Student: The target is UPF0434 protein F2645_08485 from an Actinomycetes bacterium, possibly just one domain of it, and the binder is a nanobody.

Target sequence: MNIDPALLTILACPEDKGPLWFVESENLLFNPRLQRLYPVIDGIPVMLIQESSAVTDTEAQRLQGIITSQGLNPTF

Starting nanobody: QVQLVETGGGLVQPGGSLRLSCTASGFTSEDNLRTWYRQAPGKQRELVAVIGYDPRRKNYTDSVRGRFTISRDNTKNMVYLQMNSLKPEDTAVYYCNVLGTASWGQGTQVTVSS

Folding the sequences together gives this model.
């Protein structure tokens, strides 16, 4: 699951333009502000709103927990 | 629906330069990341460069940093890749993409050979 690091430092949510968290263990990009997920296919982030998914509050808390416990940094 | 056309490839000697161009149509003017990828025979497609709608937001894979420059002209809906100090390992088919689209163009062949 190999997003090029050069790409990670520039990725922004296509909806709110804010930073995203790449949750490598789940192979997804997470926007905690809008509670949206963006898929990553063959190392290419799918940065299209129509391809994103909403998550429940429970799932968002779970992902936030992973971010916190693994010390994941935002894309910017 | 996004349509992409890459041009500007060719055969060049090591140390030479080429300028690739990408026209894109059928996408919105939203802040879409524009990218160049390349694929050499028998290798996976790899990122070369990325640029945001704001052209100050750009980055490069390490192997081309300092040699390649990505730019865009939003009035013409063009994206460019200036490639200087070309090396044989830069030989590949180069593709432009609007990040996240499923569509890829035909690409443009760059061959660096003495």
């Amino acid at each position: 699951m190999n997003i090029d690091p050069a790409l990670l430092t520039i990725l922004a949510c296509p909806e709110d333009k804010g930073p995203l968290w790449f949750v490598e263990s789940e192979n997804l990009l997470f926007n905690p502000r809008l509670q949206r997920l963006y898929p990553v296919i063959d190392g290419i982030p799918v940065m299209l709103i129509q391809e994103s998914s909403a998550v429940t509050d429970t799932e968002a808390q779970r992902l936030q927990g992973i971010i916190t416990s693994q010390g994941l940094n935002p894309t910017f | 629906q996004v349509q992409l056309v890459e041009t500007g490839g060719g055969l060049v000697q090591p140390g030479g330069s080429l300028r690739l161009s990408c026209t894109a149509s059928g996408f919105t003017s939203e802040d879409n990341l524009r990218t160049w990828y390349r694929q050499a025979p028998g290798k996976q497609r790899e990122l070369v460069a990325v640029i945001g709608y704001d052209p100050r937001r750009k980055n490069y894979t390490d192997s081309v940093r300092g040699r390649f420059t990505i730019s865009r002209d939003n009035t013409k809906n063009m994206v460019y890749l200036q490639m200087n100090s070309l090396k044989p390992e830069d030989t590949a088919v180069y593709y432009c993409n609007v990040l996240g689209t499923a569509s890829w163009g035909q690409g443009t062949q760059v061959t660096v050979s003495s």

Where do they meet?

Tutor: The site includes the target's helix around Leu7 and Ile10, the loop after it, and another loop around Pro45 and Met47. Numbering is sequential along each chain, with no antibody scheme. Structures and outcomes alike come from computational prediction, and none is an experimental measurement.

Student: Each variant is compared with the reference, the best design so far. First is p.Leu99Val in CDR3, where leucine rests against the target's Leu7, Pro45 and Met47.

Tutor: Predicted affinity falls, so the starting design remains the reference. No reliable binding pose emerges. Leucine's reach across this hydrophobic patch may matter, though there are no contacts to confirm that.

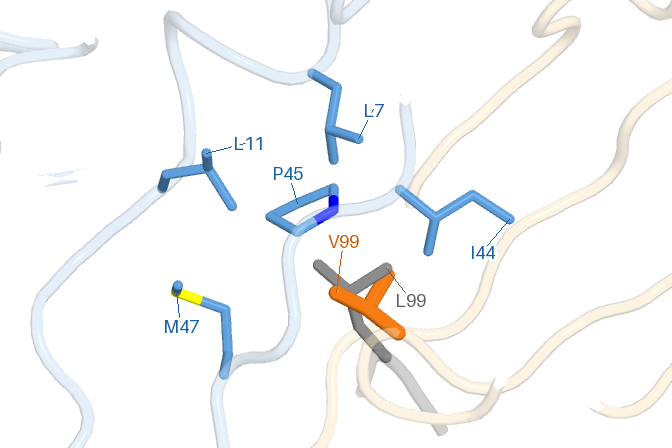
The p.Leu99Val site with target Leu7, Pro45 and Met47; in close-ups, the old side chain is gray, the new one orange and target residues blue. Each close-up shows one of several predicted models, with close polar atoms joined by dashes; the description keeps to bonds found in a majority of the models.

Student: What about p.Leu99Thr, replacing that same leucine?

Tutor: It is level by the score and is not kept. Threonine touches only target Met47. Binder Thr61 loses its hydrogen bond to target Asp4, while binder Gly100 gains a backbone hydrogen bond with target Pro45, which may compensate. Threonine is about valine's size, so shortening alone cannot explain the previous result.

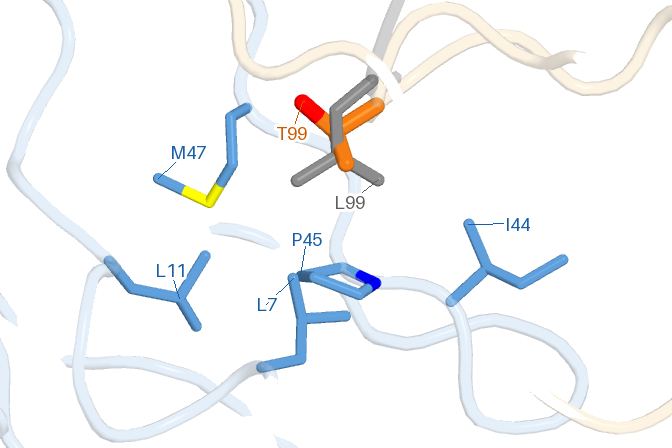
The p.Leu99Thr substitution beside target Leu7, Pro45 and Met47.

Student: In CDR1, p.Ser29Asp replaces a serine with no lasting target contact.

Tutor: Predicted affinity holds steady, and serine stays. Aspartate finds no stable partner either, so its charge probably has little to act on.

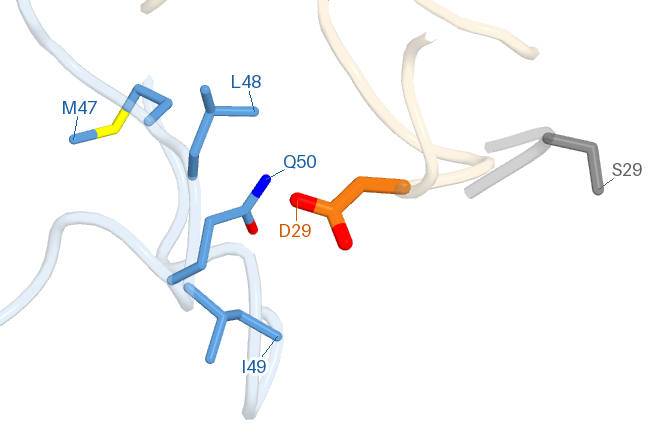
The p.Ser29Asp site near target Leu48, Ile49 and Gln50, with the old binder overlaid on the new pose.

Student: And p.Lys58Ile in CDR2? The lysine only grazes target Ile10.

Tutor: The variant is predicted to bind about as tightly, so the reference stands. Isoleucine is just as peripheral, apparently too far out to bury much surface. The bond from binder Thr61 to target Asp4 disappears at no evident cost.

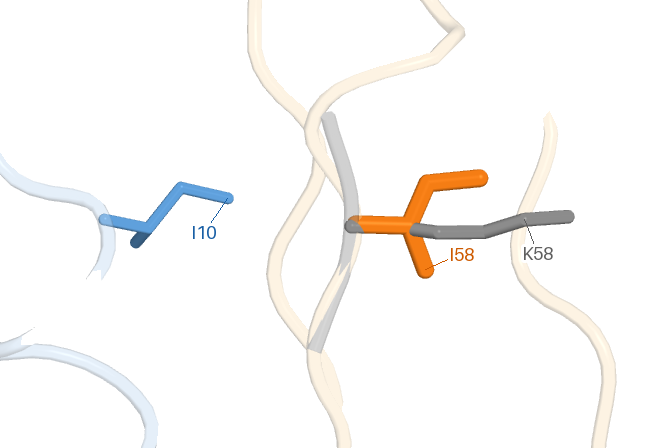
The p.Lys58Ile substitution near target Ile10.

Student: Next is p.Leu33Tyr in CDR1, where leucine leans on target Leu11.

Tutor: Predicted affinity rises, and this becomes the reference. Tyrosine contacts the target's Ile10, Leu11 and Met47 and hydrogen-bonds to the backbone of Ile10 and Ala12. It plausibly suits a spot where nonpolar side chains adjoin available backbone groups. Elsewhere, binder Arg57 gains contact with target Phe76, while binder Thr61 and Trp104 let go of target Asp4 and Ile44, respectively.

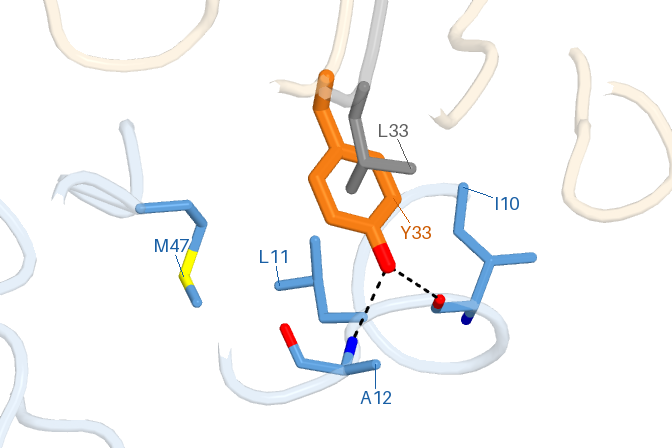
The p.Leu33Tyr substitution among target Ile10, Leu11, Ala12 and Met47.

Student: How does p.Val50Leu fare? This CDR2 valine sits against the target's Leu7 and Ile10.

Tutor: It is inferior by the score and is dropped. Leucine meets the same partners, and binder Asn59 even gains contact with target Ile10, so the contacts don't explain the decline. A longer side chain may fit awkwardly against the helix.

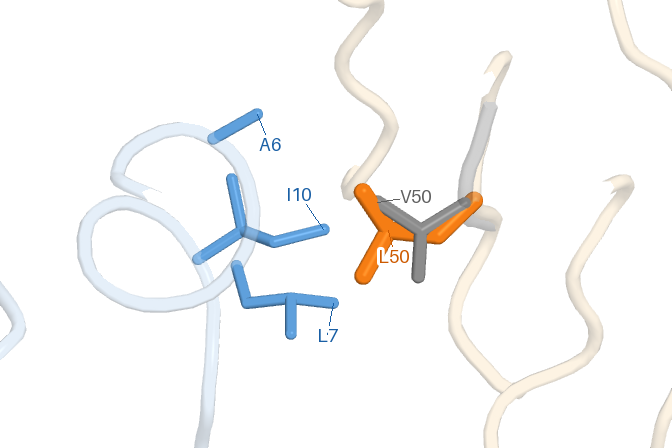
The p.Val50Leu substitution facing target Ala6, Leu7 and Ile10.

Student: Then p.Tyr33Asn replaces the tyrosine that bonds to the target backbone and touches Ile10, Leu11 and Met47.

Tutor: Predicted affinity is essentially unchanged, and tyrosine stays. Asparagine retains the target Leu11 contact and the bond to Ala12's backbone, suggesting that this bond matters more than the ring. Other contacts shuffle: binder Leu99 trades target Leu7 and Pro45 for Met47, and binder Asp31 loses a salt bridge with target Lys17.

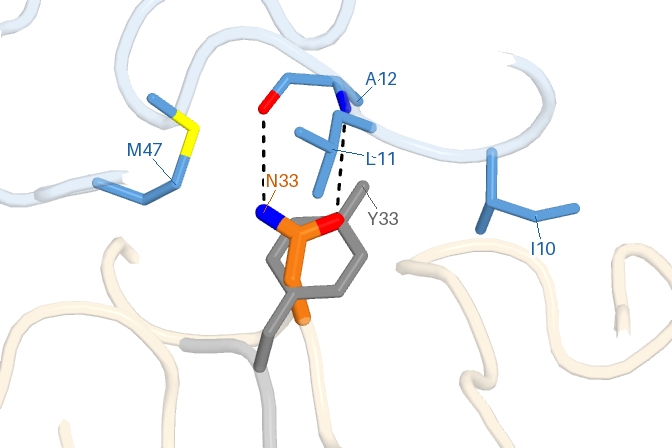
The p.Tyr33Asn substitution beside target Ile10, Leu11 and Ala12.

Student: What does p.Leu99Val do with Tyr33 in place? Here the leucine touches the target's Leu7 and Pro45.

Tutor: The variant is predicted to bind far more weakly and is discarded. Again the pose is uncertain. Tyr33 evidently cannot make up for valine here, and why threonine was tolerated earlier remains unclear.

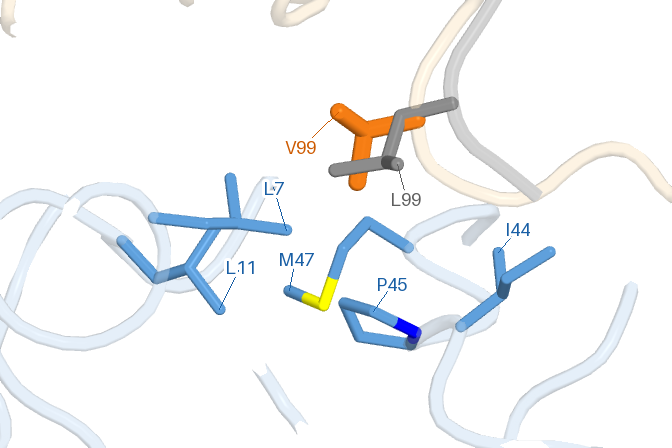
The p.Leu99Val site in the Tyr33 design, with target Leu7, Pro45 and Met47.

Student: Further along CDR3, p.Ala102Arg replaces an alanine with no consistent target contact.

Tutor: This one is superior by the score and takes over as the reference. Arginine forms a salt bridge with target Glu51, and binder Leu99 picks up target Met47. The longer, positive side chain can reach that acid, though either new contact might contribute.

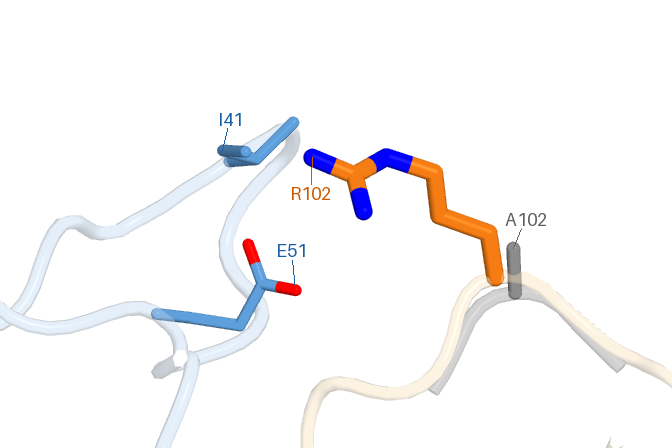
The p.Ala102Arg substitution near target Ile41 and Glu51.

Student: Now p.Tyr33Arg. The tyrosine lies against target Ile10 and Leu11 and bonds to the backbone of Ile10 and Ala12.

Tutor: Predicted affinity falls sharply, so tyrosine is retained. The complex has no dependable pose. Leucine, tyrosine and asparagine are all uncharged, so placing a long, charged side chain against this largely nonpolar surface may be the problem.

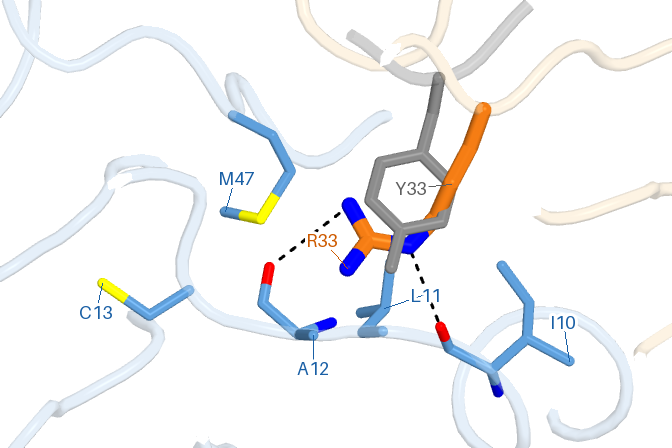
The p.Tyr33Arg site with target Ile10, Leu11, Ala12 and Met47.

Student: What of p.Tyr53Trp, at a CDR2 tyrosine that makes no regular contact with the target?

Tutor: The score calls it a tie, and it is not adopted. Tryptophan reaches the target's Ala12, Pro14 and Lys17, but binder Asp31 stops nestling against Lys17. The larger ring may just exchange one edge contact for another.

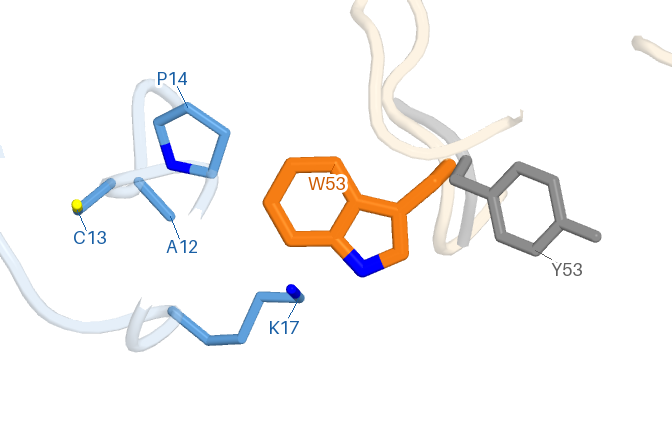
The p.Tyr53Trp substitution beside target Ala12, Pro14 and Lys17.

Student: Also in CDR2, p.Arg57Ile replaces the arginine lying against target Phe76.

Tutor: Predicted affinity barely moves, and arginine stays. Isoleucine touches target Ile10 instead, and binder Asp31 loses its close fit with target Lys17. Neither the charge nor the Phe76 contact seems essential.

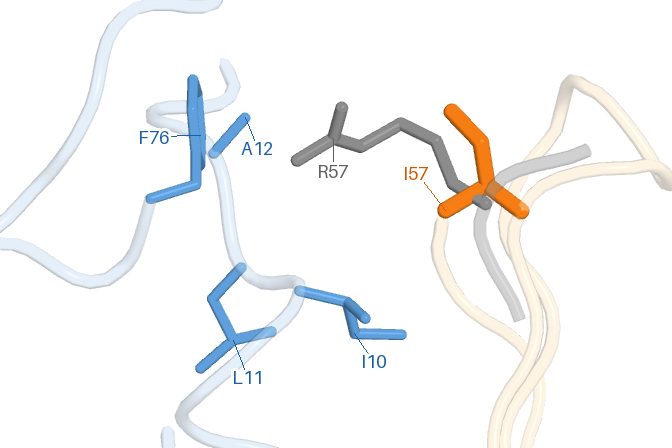
The p.Arg57Ile substitution with target Ile10 and Phe76.

Student: And p.Thr101Leu in CDR3, where threonine just brushes target Leu48?

Tutor: The variant is predicted to bind more tightly and is the new reference. Leucine also only brushes Leu48, while binder Asn59 gains contact with target Ile10. These contacts offer little explanation, although a subtle shift in the loop is possible.

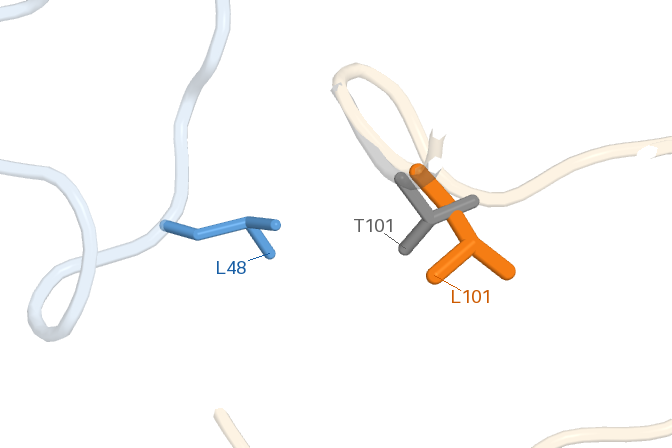
The p.Thr101Leu substitution near target Leu48.

Student: Next door is p.Gly100Ser. The glycine skims the target loop from Ile44 to Leu48.

Tutor: Predicted affinity falls, and glycine is kept. Serine meets target Leu48, and binder Leu101 and Trp104 gain target Ile41 and Ile44, respectively. However, binder Asn59 loses target Ile10 and binder Leu99 loses target Leu7. Even a small side chain may pull the nanobody away from the helix.

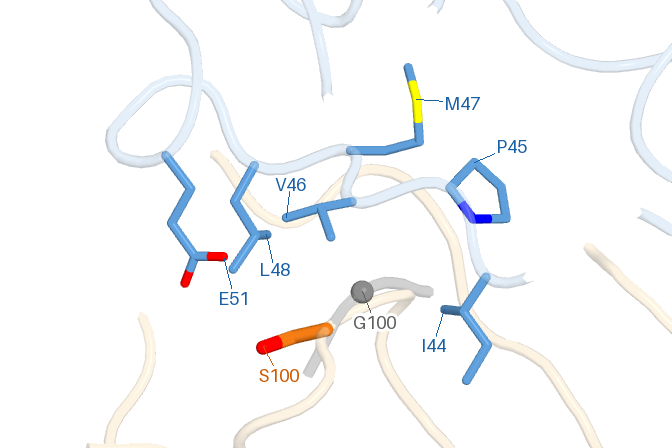
The p.Gly100Ser substitution along the target loop from Ile44 to Leu48.

Student: What happens with p.Arg102Gln, given the arginine's salt bridge to target Glu51?

Tutor: It is comparable by the score, leaving the reference as it is. Glutamine lacks the bridge and only skims target Ile41, and binder Asp31 loosens against target Lys17. The bridge therefore seems dispensable and may not account for arginine's advantage over alanine.

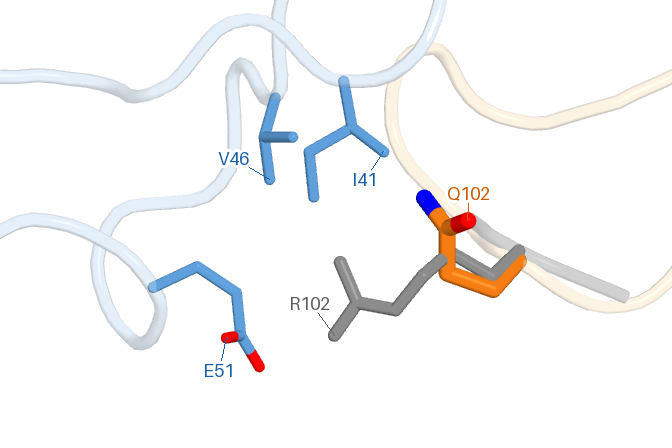
The p.Arg102Gln substitution near target Ile41, Val46 and Glu51.

Student: Then p.Val50Pro, at the valine facing target Leu7 and Ile10.

Tutor: Predicted binding is much the same, so valine remains. Proline keeps both partners. Binder Phe27 and Arg57 gain target Leu48 and Ala12, respectively, while binder Asn59 loses Ile10. Proline is compact like valine, which supports the idea that leucine is too long here.

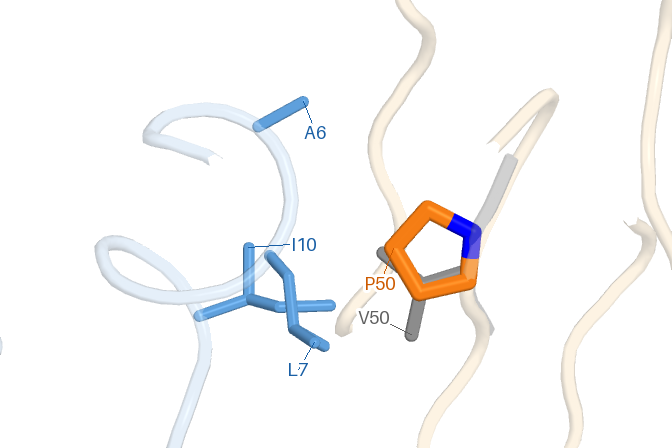
The p.Val50Pro substitution facing target Ala6, Leu7 and Ile10.

Student: In CDR1, p.Asp31Met replaces an aspartate that rests against target Lys17 and forms a salt bridge with it.

Tutor: Predicted affinity shows no real change, and the substitution is set aside. Methionine keeps the contact without the charge pairing. Water and dissolved ions often weaken exposed salt bridges, which may apply here.

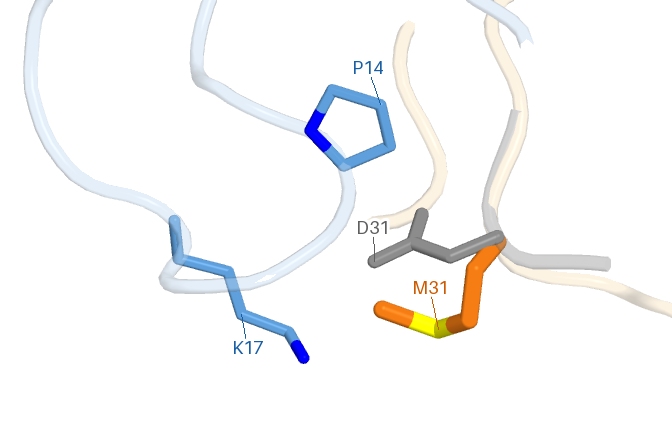
The p.Asp31Met substitution beside target Pro14 and Lys17.

Student: How about p.Arg102Lys, at the arginine paired with target Glu51?

Tutor: The two are even by the score, and arginine stays. Lysine makes no persistent target contact despite its charge. Together with glutamine, this suggests that a long polar side chain suffices, for reasons the contacts don't reveal.

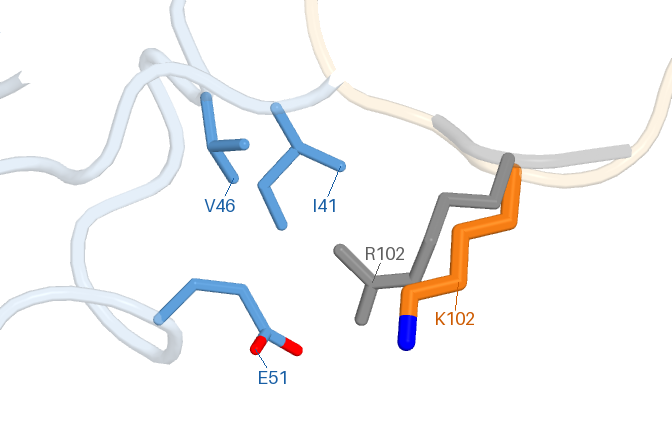
The p.Arg102Lys substitution near target Ile41, Val46 and Glu51.

Student: And p.Glu30Ala, at a CDR1 glutamate with no stable target partner?

Tutor: It is predicted to bind about equally well and is not carried forward. Alanine has no partner either, so the position probably contributes little. Binder Asp31 loses its snug contact with target Lys17 without apparent penalty.

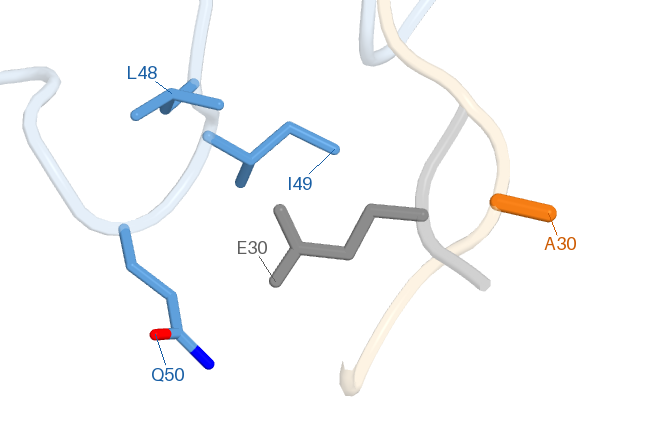
The p.Glu30Ala site near target Leu48, Ile49 and Gln50.

Student: Which design is best overall?

Tutor: The one carrying p.Leu33Tyr/p.Thr101Leu/p.Ala102Arg. It is predicted to bind far more tightly than the starting nanobody, with a confidently modelled interface.

Final sequence: QVQLVETGGGLVQPGGSLRLSCTASGFTSEDNYRTWYRQAPGKQRELVAVIGYDPRRKNYTDSVRGRFTISRDNTKNMVYLQMNSLKPEDTAVYYCNVLGLRSWGQGTQVTVSS

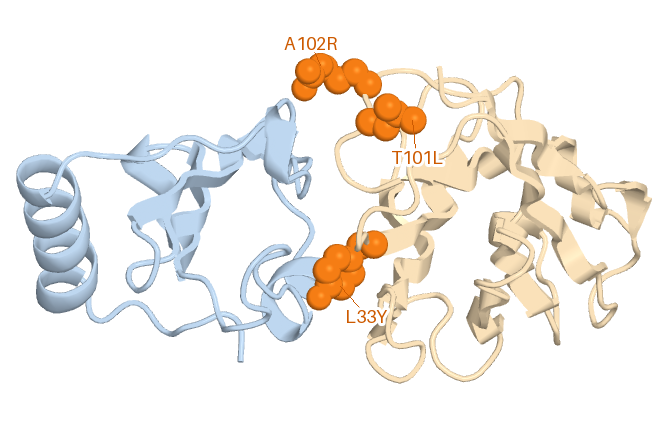
The whole final complex, with the target pale blue, the binder pale orange and side chains that differ from the start as orange spheres.

Student: So what does this target want from a binder?

Tutor: The predictions favor hydrophobic coverage of the target's Leu7, Ile10, Leu11, Pro45 and Met47, supported by backbone hydrogen bonds. On the binder, that means an uncharged hydrogen-bonding residue at 33, tyrosine or asparagine, and a compact nonpolar one at 50. Leu99 spans the helix and the loop and bonds to target Met47 through its backbone, with glycine preferred beside it at 100. Binder Leu47 and Asn59 also hold the helix, though neither is varied here.

Leucine at 101 and a long polar residue at 102 are favored for less clear reasons, while the salt bridges to target Lys17 and Glu51 each look optional. The predictions argue against arginine at 33, leucine at 50, valine at 99 and serine at 100.